Editing a minibinder against a Rhodanobacteraceae peptidyl-prolyl cis-trans isomerase

The target is a peptidyl-prolyl cis-trans isomerase from Rhodanobacteraceae, with this sequence: MYRPLALFATALLALGAFGPRPVQADDVTKLTITDQKVGTGNTARDDATVTINYTGWLYDAKAPDHRGAKFDSSYESGRPLTFAIGAEEVISGMDSGVKGMRVGGKREIIIPSGMGYGHHGAGSKIPPDHALVFDIELVGVH

Our minibinder starts from this sequence: MSFMEKIKKLKKALKELFKKRYPNLSEEEREKYARETFFEILEIANGKEIEKTRKKLKKELKK

Predicted complex (target, then binder):
């Protein structure tokens, strides 16, 4: 039986990620969806390929609208994100949170860590066991 | 390239690498190991390091 290839992946990285940061566990326990604007175009059906714009923040119960540190934005990169719903191309909270949106719509989703990056986190940007907040705009359904 | 787009492309590159390097494993086993490696990379890398890793994997696939 093969061992996981953790040592292979570590050898590919030319870095030293240092200094764990203090993190607070959050109380977000389920996906929370709030439509900010209902769209009028095509619906993001199960198994659809969609194109979205989004901004993502770490959840922070003490921050305005629970938006802590921003970790990602398709607007700042200048390129919307395209993915197939249900194909595990994105975190499951995003898959579930986009379903049922209509093109032109805007939605806030609050994603518990278990539907995000879980116990692993994501490098220095996303601590382990940390919830996320996304603003999503559905640009297209294909 | 946004962080989520870098992550999506890294995941794809890992699946391709495991398919090339471990052709005798089942597809299920290859996907399991690629997924495990993907999360291990995420635990220790930032966005720039993720993209560097993807580019290195792409070079390995061309050998």
């Amino acid at each position: 039986m093969y061992r996981p290839l953790a040592l292979f992946a570590t050898a590919l990285l030319a870095l030293g990620a240092f200094g764990p940061r203090p993190v607070q566990a959050d109380d977000v326990t389920k996906l929370t969806i709030t439509d900010q604007k209902v769209g009028t175009g095509n619906t993001a059906r199960d198994d659809a390929t969609v194109t979205i714009n989004y901004t993502g923040w770490l959840y922070d119960a003490k921050a305005p609208d629970h938006r802590g540190a921003k970790f990602d934005s398709s607007y700042e990169s200048g390129r919307p994100l395209t993915f197939a719903i249900g194909a595990e191309e994105v975190i499951s909270g995003m898959d579930s949170g986009v379903k049922g949106m209509r093109v032109g719509g805007k939605r806030e989703i609050i994603i518990p860590s278990g539907m995000g990056y879980g116990h692993h986190g994501a490098g220095s940007k996303i601590p382990p066991d940390h919830a996320l907040v996304f603003d999503i705009e559905l640009v297209g359904v294909h | 390239m946004s962080f989520m787009e870098k992550i999506k492309k890294l995941k794809k590159a890992l699946k391709e690498l495991f398919k090339k390097r471990y052709p005798n494993l089942s597809e299920e086993e290859r996907e399991k190991y690629a997924r495990e490696t993907f999360f291990e990379i995420l635990e220790i890398a930032n966005g720039k390091e993720i993209e560097k890793t993807r580019k290195k994997l792409k070079k390995e696939l061309k050998k």

Every structure and binding outcome we discuss is a computer prediction, not a measurement.

Variant 1. We begin with S to M at position 2, in the binder's opening loop, and E to D at position 5, in helix 1. Predicted binding is reduced, so the starting design remains our parent sequence. In the parent, binder S2 hydrogen-bonds to target Y54, while binder E5 forms a salt bridge with target R79 and lies against L81. The variant cannot be placed reliably on the target. Methionine lacks the hydroxyl and aspartate has a shorter reach, so either edit could be responsible.

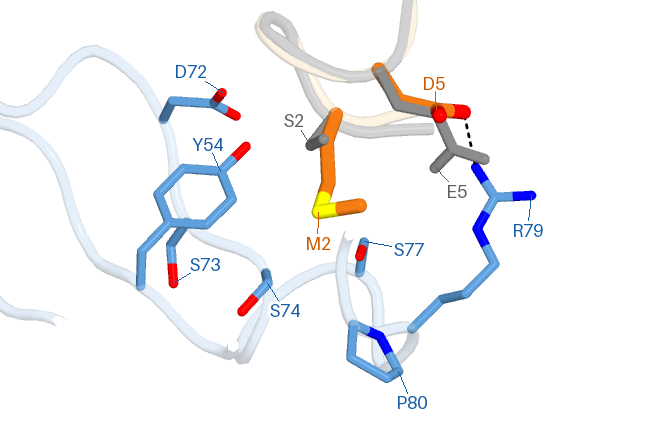
S to M at position 2 and E to D at position 5 near target Y54 and R79, with old side chains gray, new ones orange and target residues blue. Throughout, dashed lines are the polar contacts of just the one model drawn; some don't hold up in repeat predictions, and the text doesn't count them.

Variant 2. Next is I to V at position 44, in helix 2. Predicted binding is essentially unchanged, and we keep the parent sequence. The isoleucine only grazes target L15, A17 and G123, and the valine makes no lasting contact. The binder shifts, bringing its F39 against target Y117 and its E31 near the similarly charged target E88. The missing methyl group seems to matter little.

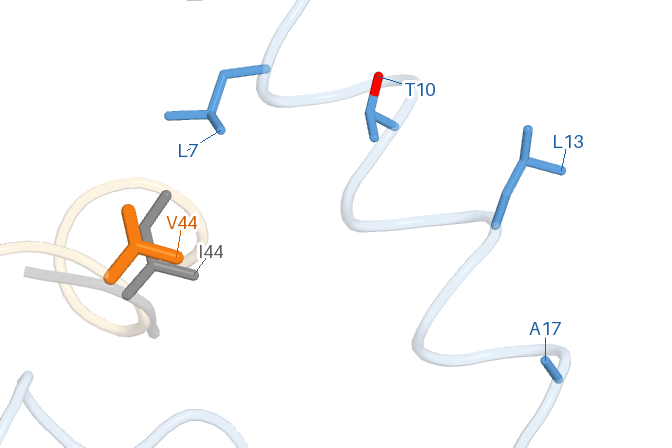
I to V at position 44, with target L13 and A17.

Variant 3. Now we combine S to V at position 2 with I to N at position 44. The variant ranks lower and is set aside. No dependable bound arrangement emerges. Valine cannot reproduce the serine's side-chain hydrogen bond to target Y54, a plausible cause, but putting a polar residue with little taste for helices at position 44 may also hurt.

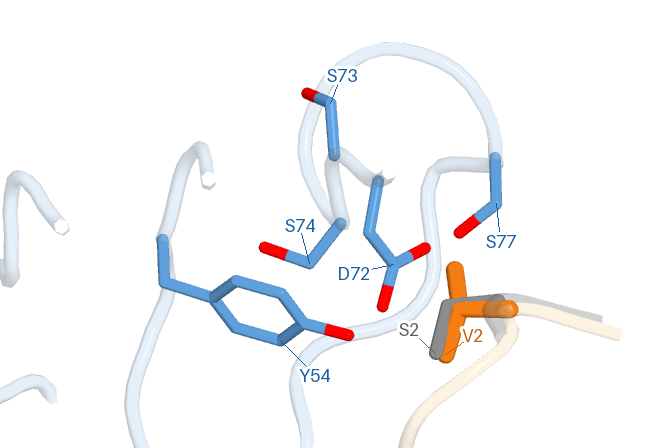
S to V at position 2, with target Y54, D72 and S73.

Variant 4. Consider E to L at position 40, in helix 2, with L to K at position 57, in helix 3. The ranking is about level, so the parent sequence stays. Neither position holds a target contact before or after. The binder nevertheless moves: its F3 gains packing against target F71, Y117 and I126, while its M4 leaves target M94. Target R79 loses both its salt bridge to binder E5 and its unfavorable proximity to binder K9. These gains and losses may cancel.

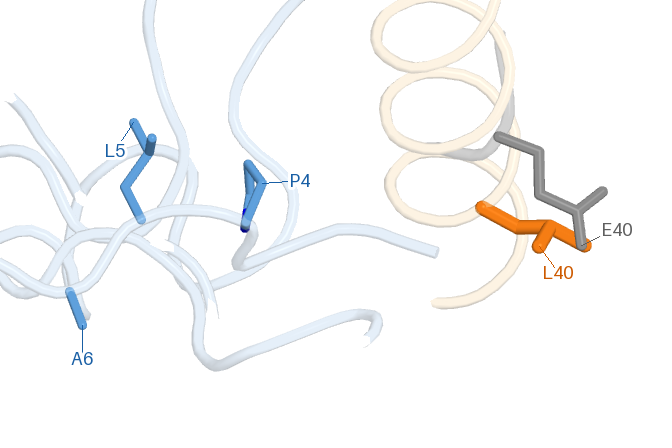
E to L at position 40, with target P4, L5 and A6.

Variant 5. Here both edits lie in helix 2: Y to R at position 33 and T to V at position 37. Predicted binding holds about steady, and neither is kept. Position 33 has no persistent partner in either form. At position 37, threonine brushes target L5 and valine brushes L5 and F8, probably too lightly to count.

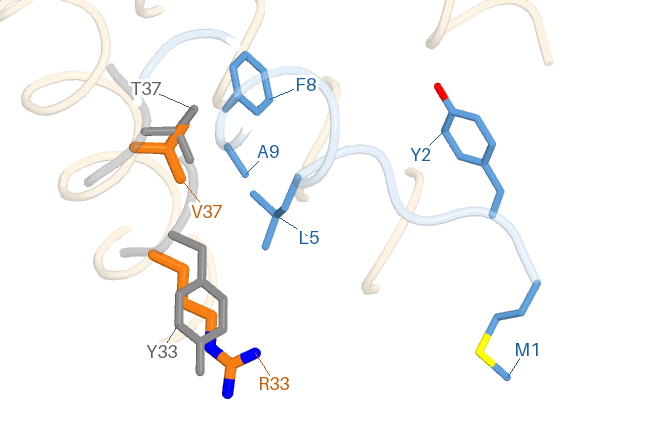
T to V at position 37 and Y to R at position 33, with target Y2, L5 and F8.

Variant 6. We try K to Y at position 8, in helix 1. This ranks below the parent sequence and is dropped. The lysine donates a hydrogen bond to the backbone of target T82 and rests against E89. With tyrosine, the binder's placement becomes uncertain, suggesting that a broad, rigid ring fits poorly where a slender chain lay.

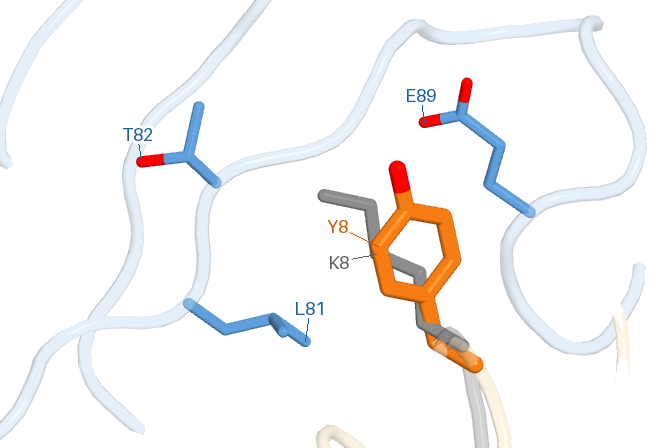
K to Y at position 8, with target L81, T82 and E89.

Variant 7. The edit is L to F at position 42, in helix 2. It reduces predicted binding, so leucine stays. Binder L42 sits against target Y117, and its backbone hydrogen-bonds to the backbone of target G123. The variant gives no trustworthy complex to inspect. Phenylalanine is still hydrophobic, so its size or shape is the likelier problem.

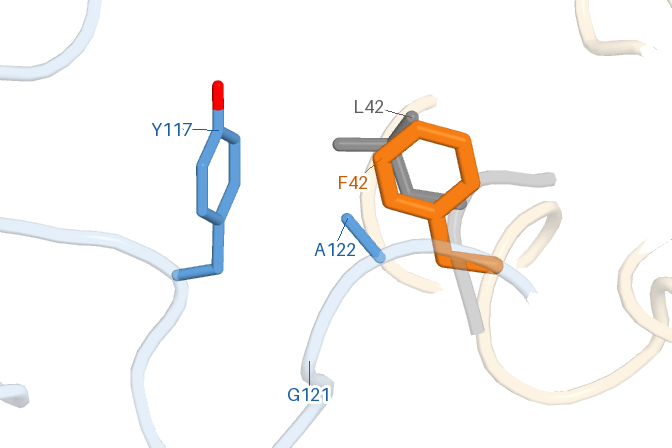
L to F at position 42, with target Y117, G121 and A122.

Variant 8. We pair L to D at position 42 with I to W at position 44. The pair ranks lower and is discarded. Again, the binder has no well-defined placement. Aspartate puts a charge where leucine met target Y117, and tryptophan adds bulk at a position that had only glancing contacts. We cannot separate the two, although both replacements of binder L42 are consistent with a preference for a medium-sized aliphatic side chain.

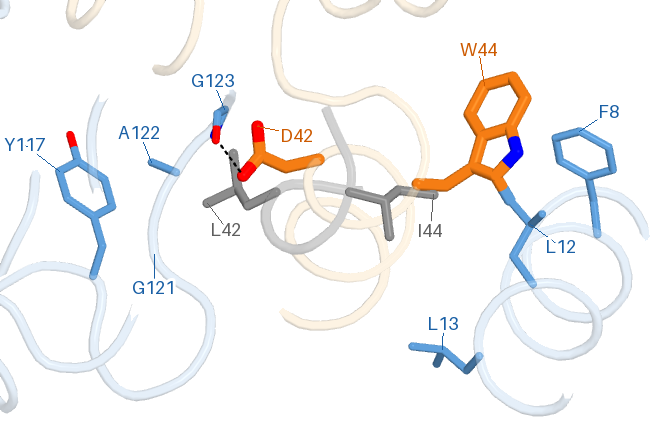
I to W at position 44 and L to D at position 42, with target L13, Y117 and G123.

Variant 9. In helix 1, we make M to I at position 4 and K to R at position 15. Predicted binding is improved, and this becomes the parent sequence. Binder I4 keeps the methionine's packing against target Y54, L81 and F134 and its backbone hydrogen bond to target D72, but no longer reaches V90 or M94. Binder R15 hydrogen-bonds to the backbone of target A87, whereas the lysine had no stable partner. Elsewhere, binder K11 and E36 gain salt bridges to target E88 and R3 respectively, though binder E31 approaches the negative charge of E88. The less flexible isoleucine may suit this hydrophobic patch, or the arginine may add an anchor; neither earns the credit alone.

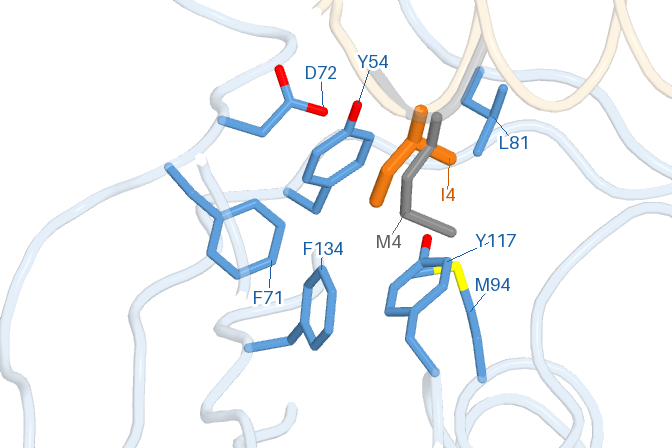
M to I at position 4, with target Y54, D72, L81 and F134.

Variant 10. Take F to Y at position 3, in helix 1, with E to K at position 40. The variant ranks alongside the parent sequence, which we retain. Tyrosine preserves the contacts with target D72, A122 and K125 and adds a hydrogen bond to the A122 backbone, while binder K40 meets target F8. But the binder shifts, separating its I4 from target L81, its E36 from target R3 and its F39 from target Y117. The new contacts may simply offset those losses.

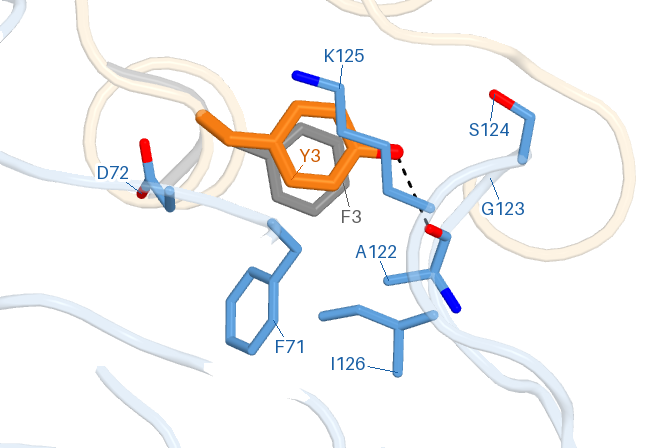
F to Y at position 3, with target D72, A122 and K125.

Variant 11. Now come S to R at position 2 and F to R at position 3. Predicted binding is sharply reduced, and both edits are left behind. In the parent, binder S2 bonds to target Y54 and binder F3 nestles against target D72, A122 and K125. The variant has no reliable binding geometry. Two long, positive side chains probably substitute poorly for a small hydroxyl and an aromatic ring, especially near target R79 and K125, though their separate effects are unknown.

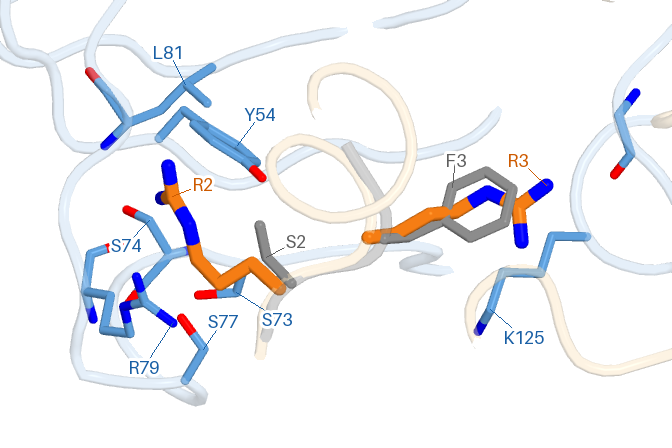
S to R at position 2 and F to R at position 3, overlaid on the parent's pose, with target Y54, R79, A122 and K125.

Variant 12. We make K to M at position 8 and, in helix 3, E to Q at position 49. The variant ranks higher, and both edits enter the parent sequence. Binder K8 had a hydrogen bond to the target T82 backbone, packing against F83 and E89, and a salt bridge with E89. Methionine gives up the polar bonds and lies against target L81 and E89. Position 49 trades packing against target L15 for a faint touch on L13. Binder E5 and Y33 gain packing against target R79 and Y2 respectively, while binder K11 loses its salt bridge. Given the tyrosine result, a flexible, unbranched shape may matter more than charge at position 8, but the edit at 49 could also contribute.

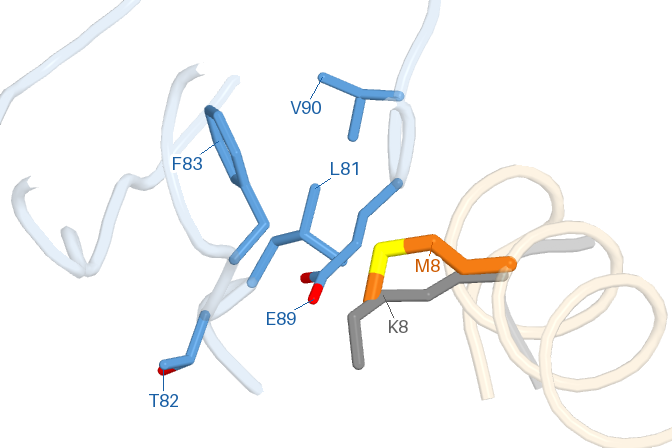
K to M at position 8, with target L81, T82, F83 and E89.

Variant 13. Our next edit is K to L at position 11, in helix 1. Predicted binding is reduced, so we keep lysine. Its amino group hydrogen-bonds to the backbone of target E88, a residue that leucine merely skims. Binder R15 switches from the target A87 backbone to that of E88, and binder E5 and F39 lose packing against target R79 and Y117. New contacts from binder L17 and Y22 to target F8 and P4 apparently do not compensate. This target loop seems to favor a hydrogen-bond donor at position 11.

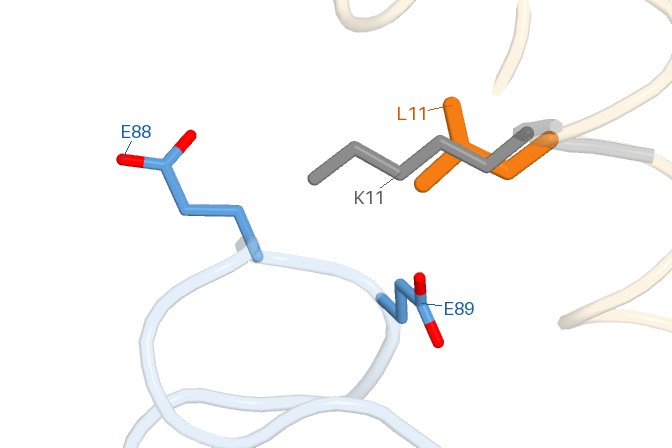
K to L at position 11, with target E88 and E89.

Variant 14. Back in helix 2, we try K to R at position 32 and F to Y at position 39. There is little change in predicted binding, and the parent sequence stands. Position 32 engages the target in neither form. Binder Y39 still meets target H120 but loses the phenylalanine's contact with Y117, so that particular contact may be dispensable.

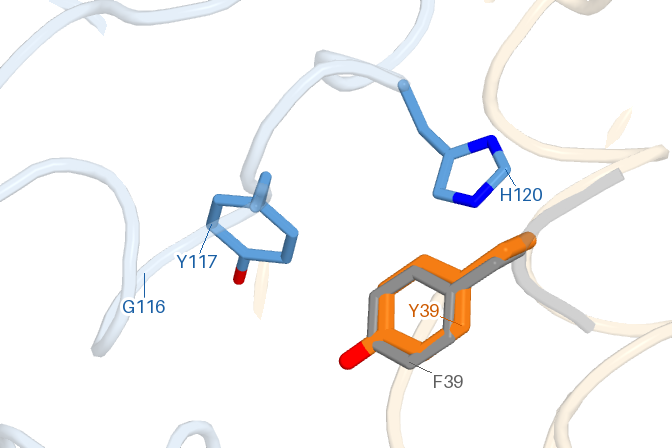
F to Y at position 39, with target Y117 and H120.

Variant 15. Here we have Q to H at position 49. It ranks about the same and is not carried forward. Glutamine only brushes target L13, and histidine finds no consistent partner, so there is probably little to lose.

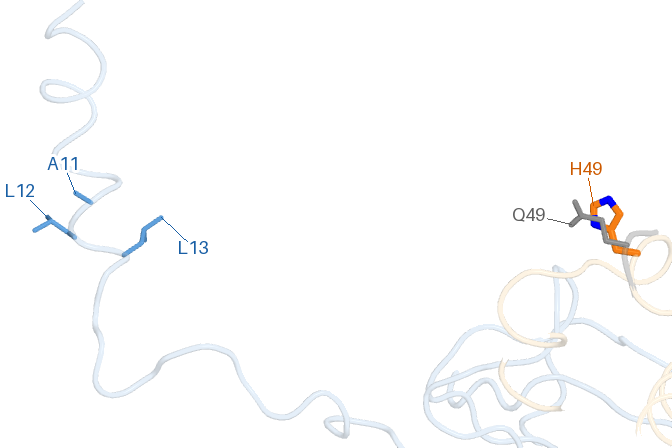
Q to H at position 49, with target A11, L12 and L13.

Variant 16. We revisit T to V at position 37, this time alone. Predicted binding is effectively unchanged, and threonine remains. Valine packs against target A9, whereas threonine has no regular contact in this parent. As in variant 5, a little hydrophobic contact with the target's N-terminal stretch brings no evident benefit.

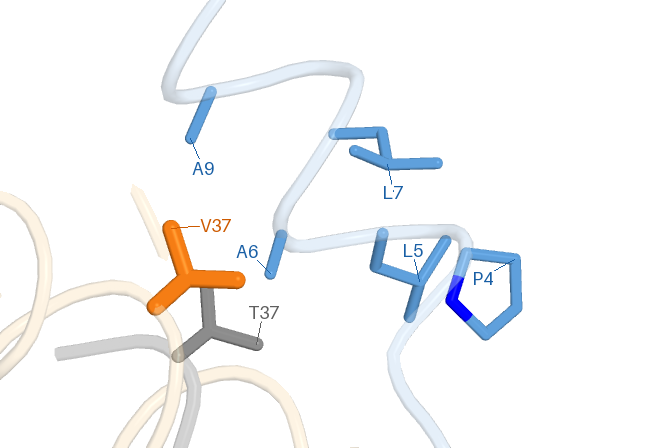
T to V at position 37, with target L5 and A9.

Variant 17. We turn to G to E at position 47, in helix 3. Predicted binding is greatly improved, and the edit joins the parent sequence. Glycine had no sustained contact. Glutamate lies along target G123, S124 and K125, hydrogen-bonding to the backbones of S124 and K125 and to the S124 side chain. The binder shifts, and its Y33 and I44 leave target Y2 and L13. A carboxylate is well suited to accepting bonds from backbone amides and a hydroxyl, which likely explains the gain; replacing glycine may also steady the helix.

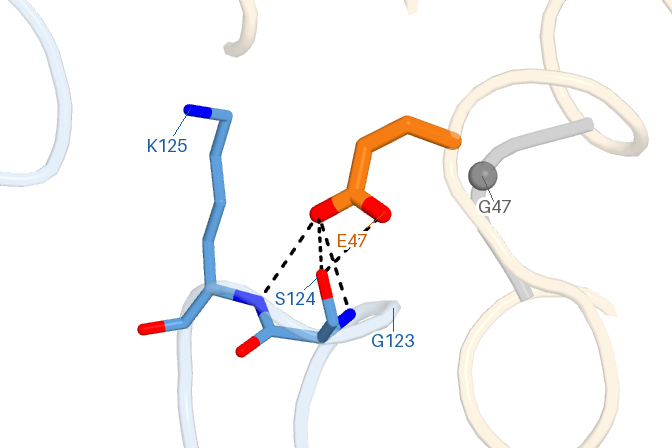
G to E at position 47, with target G123, S124 and K125.

Variant 17 is our best design overall and ranks far higher than the start, with a confidently predicted interface. It carries M to I at position 4, K to M at position 8, K to R at position 15, G to E at position 47 and E to Q at position 49. Its sequence is: MSFIEKIMKLKKALRELFKKRYPNLSEEEREKYARETFFEILEIANEKQIEKTRKKLKKELKK

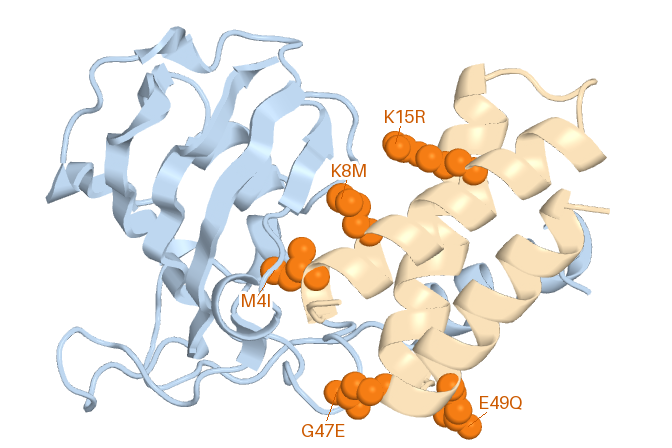
The whole final complex, with the target pale blue, the binder pale orange and side chains that differ from the start as orange spheres.

So what does this target want from a binder? Along helix 1, the predictions favor a hydrophobic face: an aromatic ring at position 3 against target D72, A122 and K125, isoleucine at 4 against Y54 and F134, and a flexible chain such as methionine at 8 against L81 and E89. Binder I7, never edited, adds packing against target Y117. Polar binder residues surround this face, with S2 bonding to target Y54, E5 pairing with target R79, and K11 and R15 donating to the backbones of target E88 and A87. Among those polar positions, only 11 is tested alone.

On the target loop from H120 to K125, the predictions favor an aromatic residue at binder position 39, leucine at 42 and, most clearly, glutamate at 47 to engage target S124 and K125. The unedited binder E43 also bonds to target H120. Edits facing the target's N-terminal stretch show no clear benefit of their own. The predictions argue against aromatic replacements at positions 8 and 42 and against losing the donor at 11. From paired edits, they also caution against replacing the serine at 2 or putting a charge on the packing positions 3 and 42.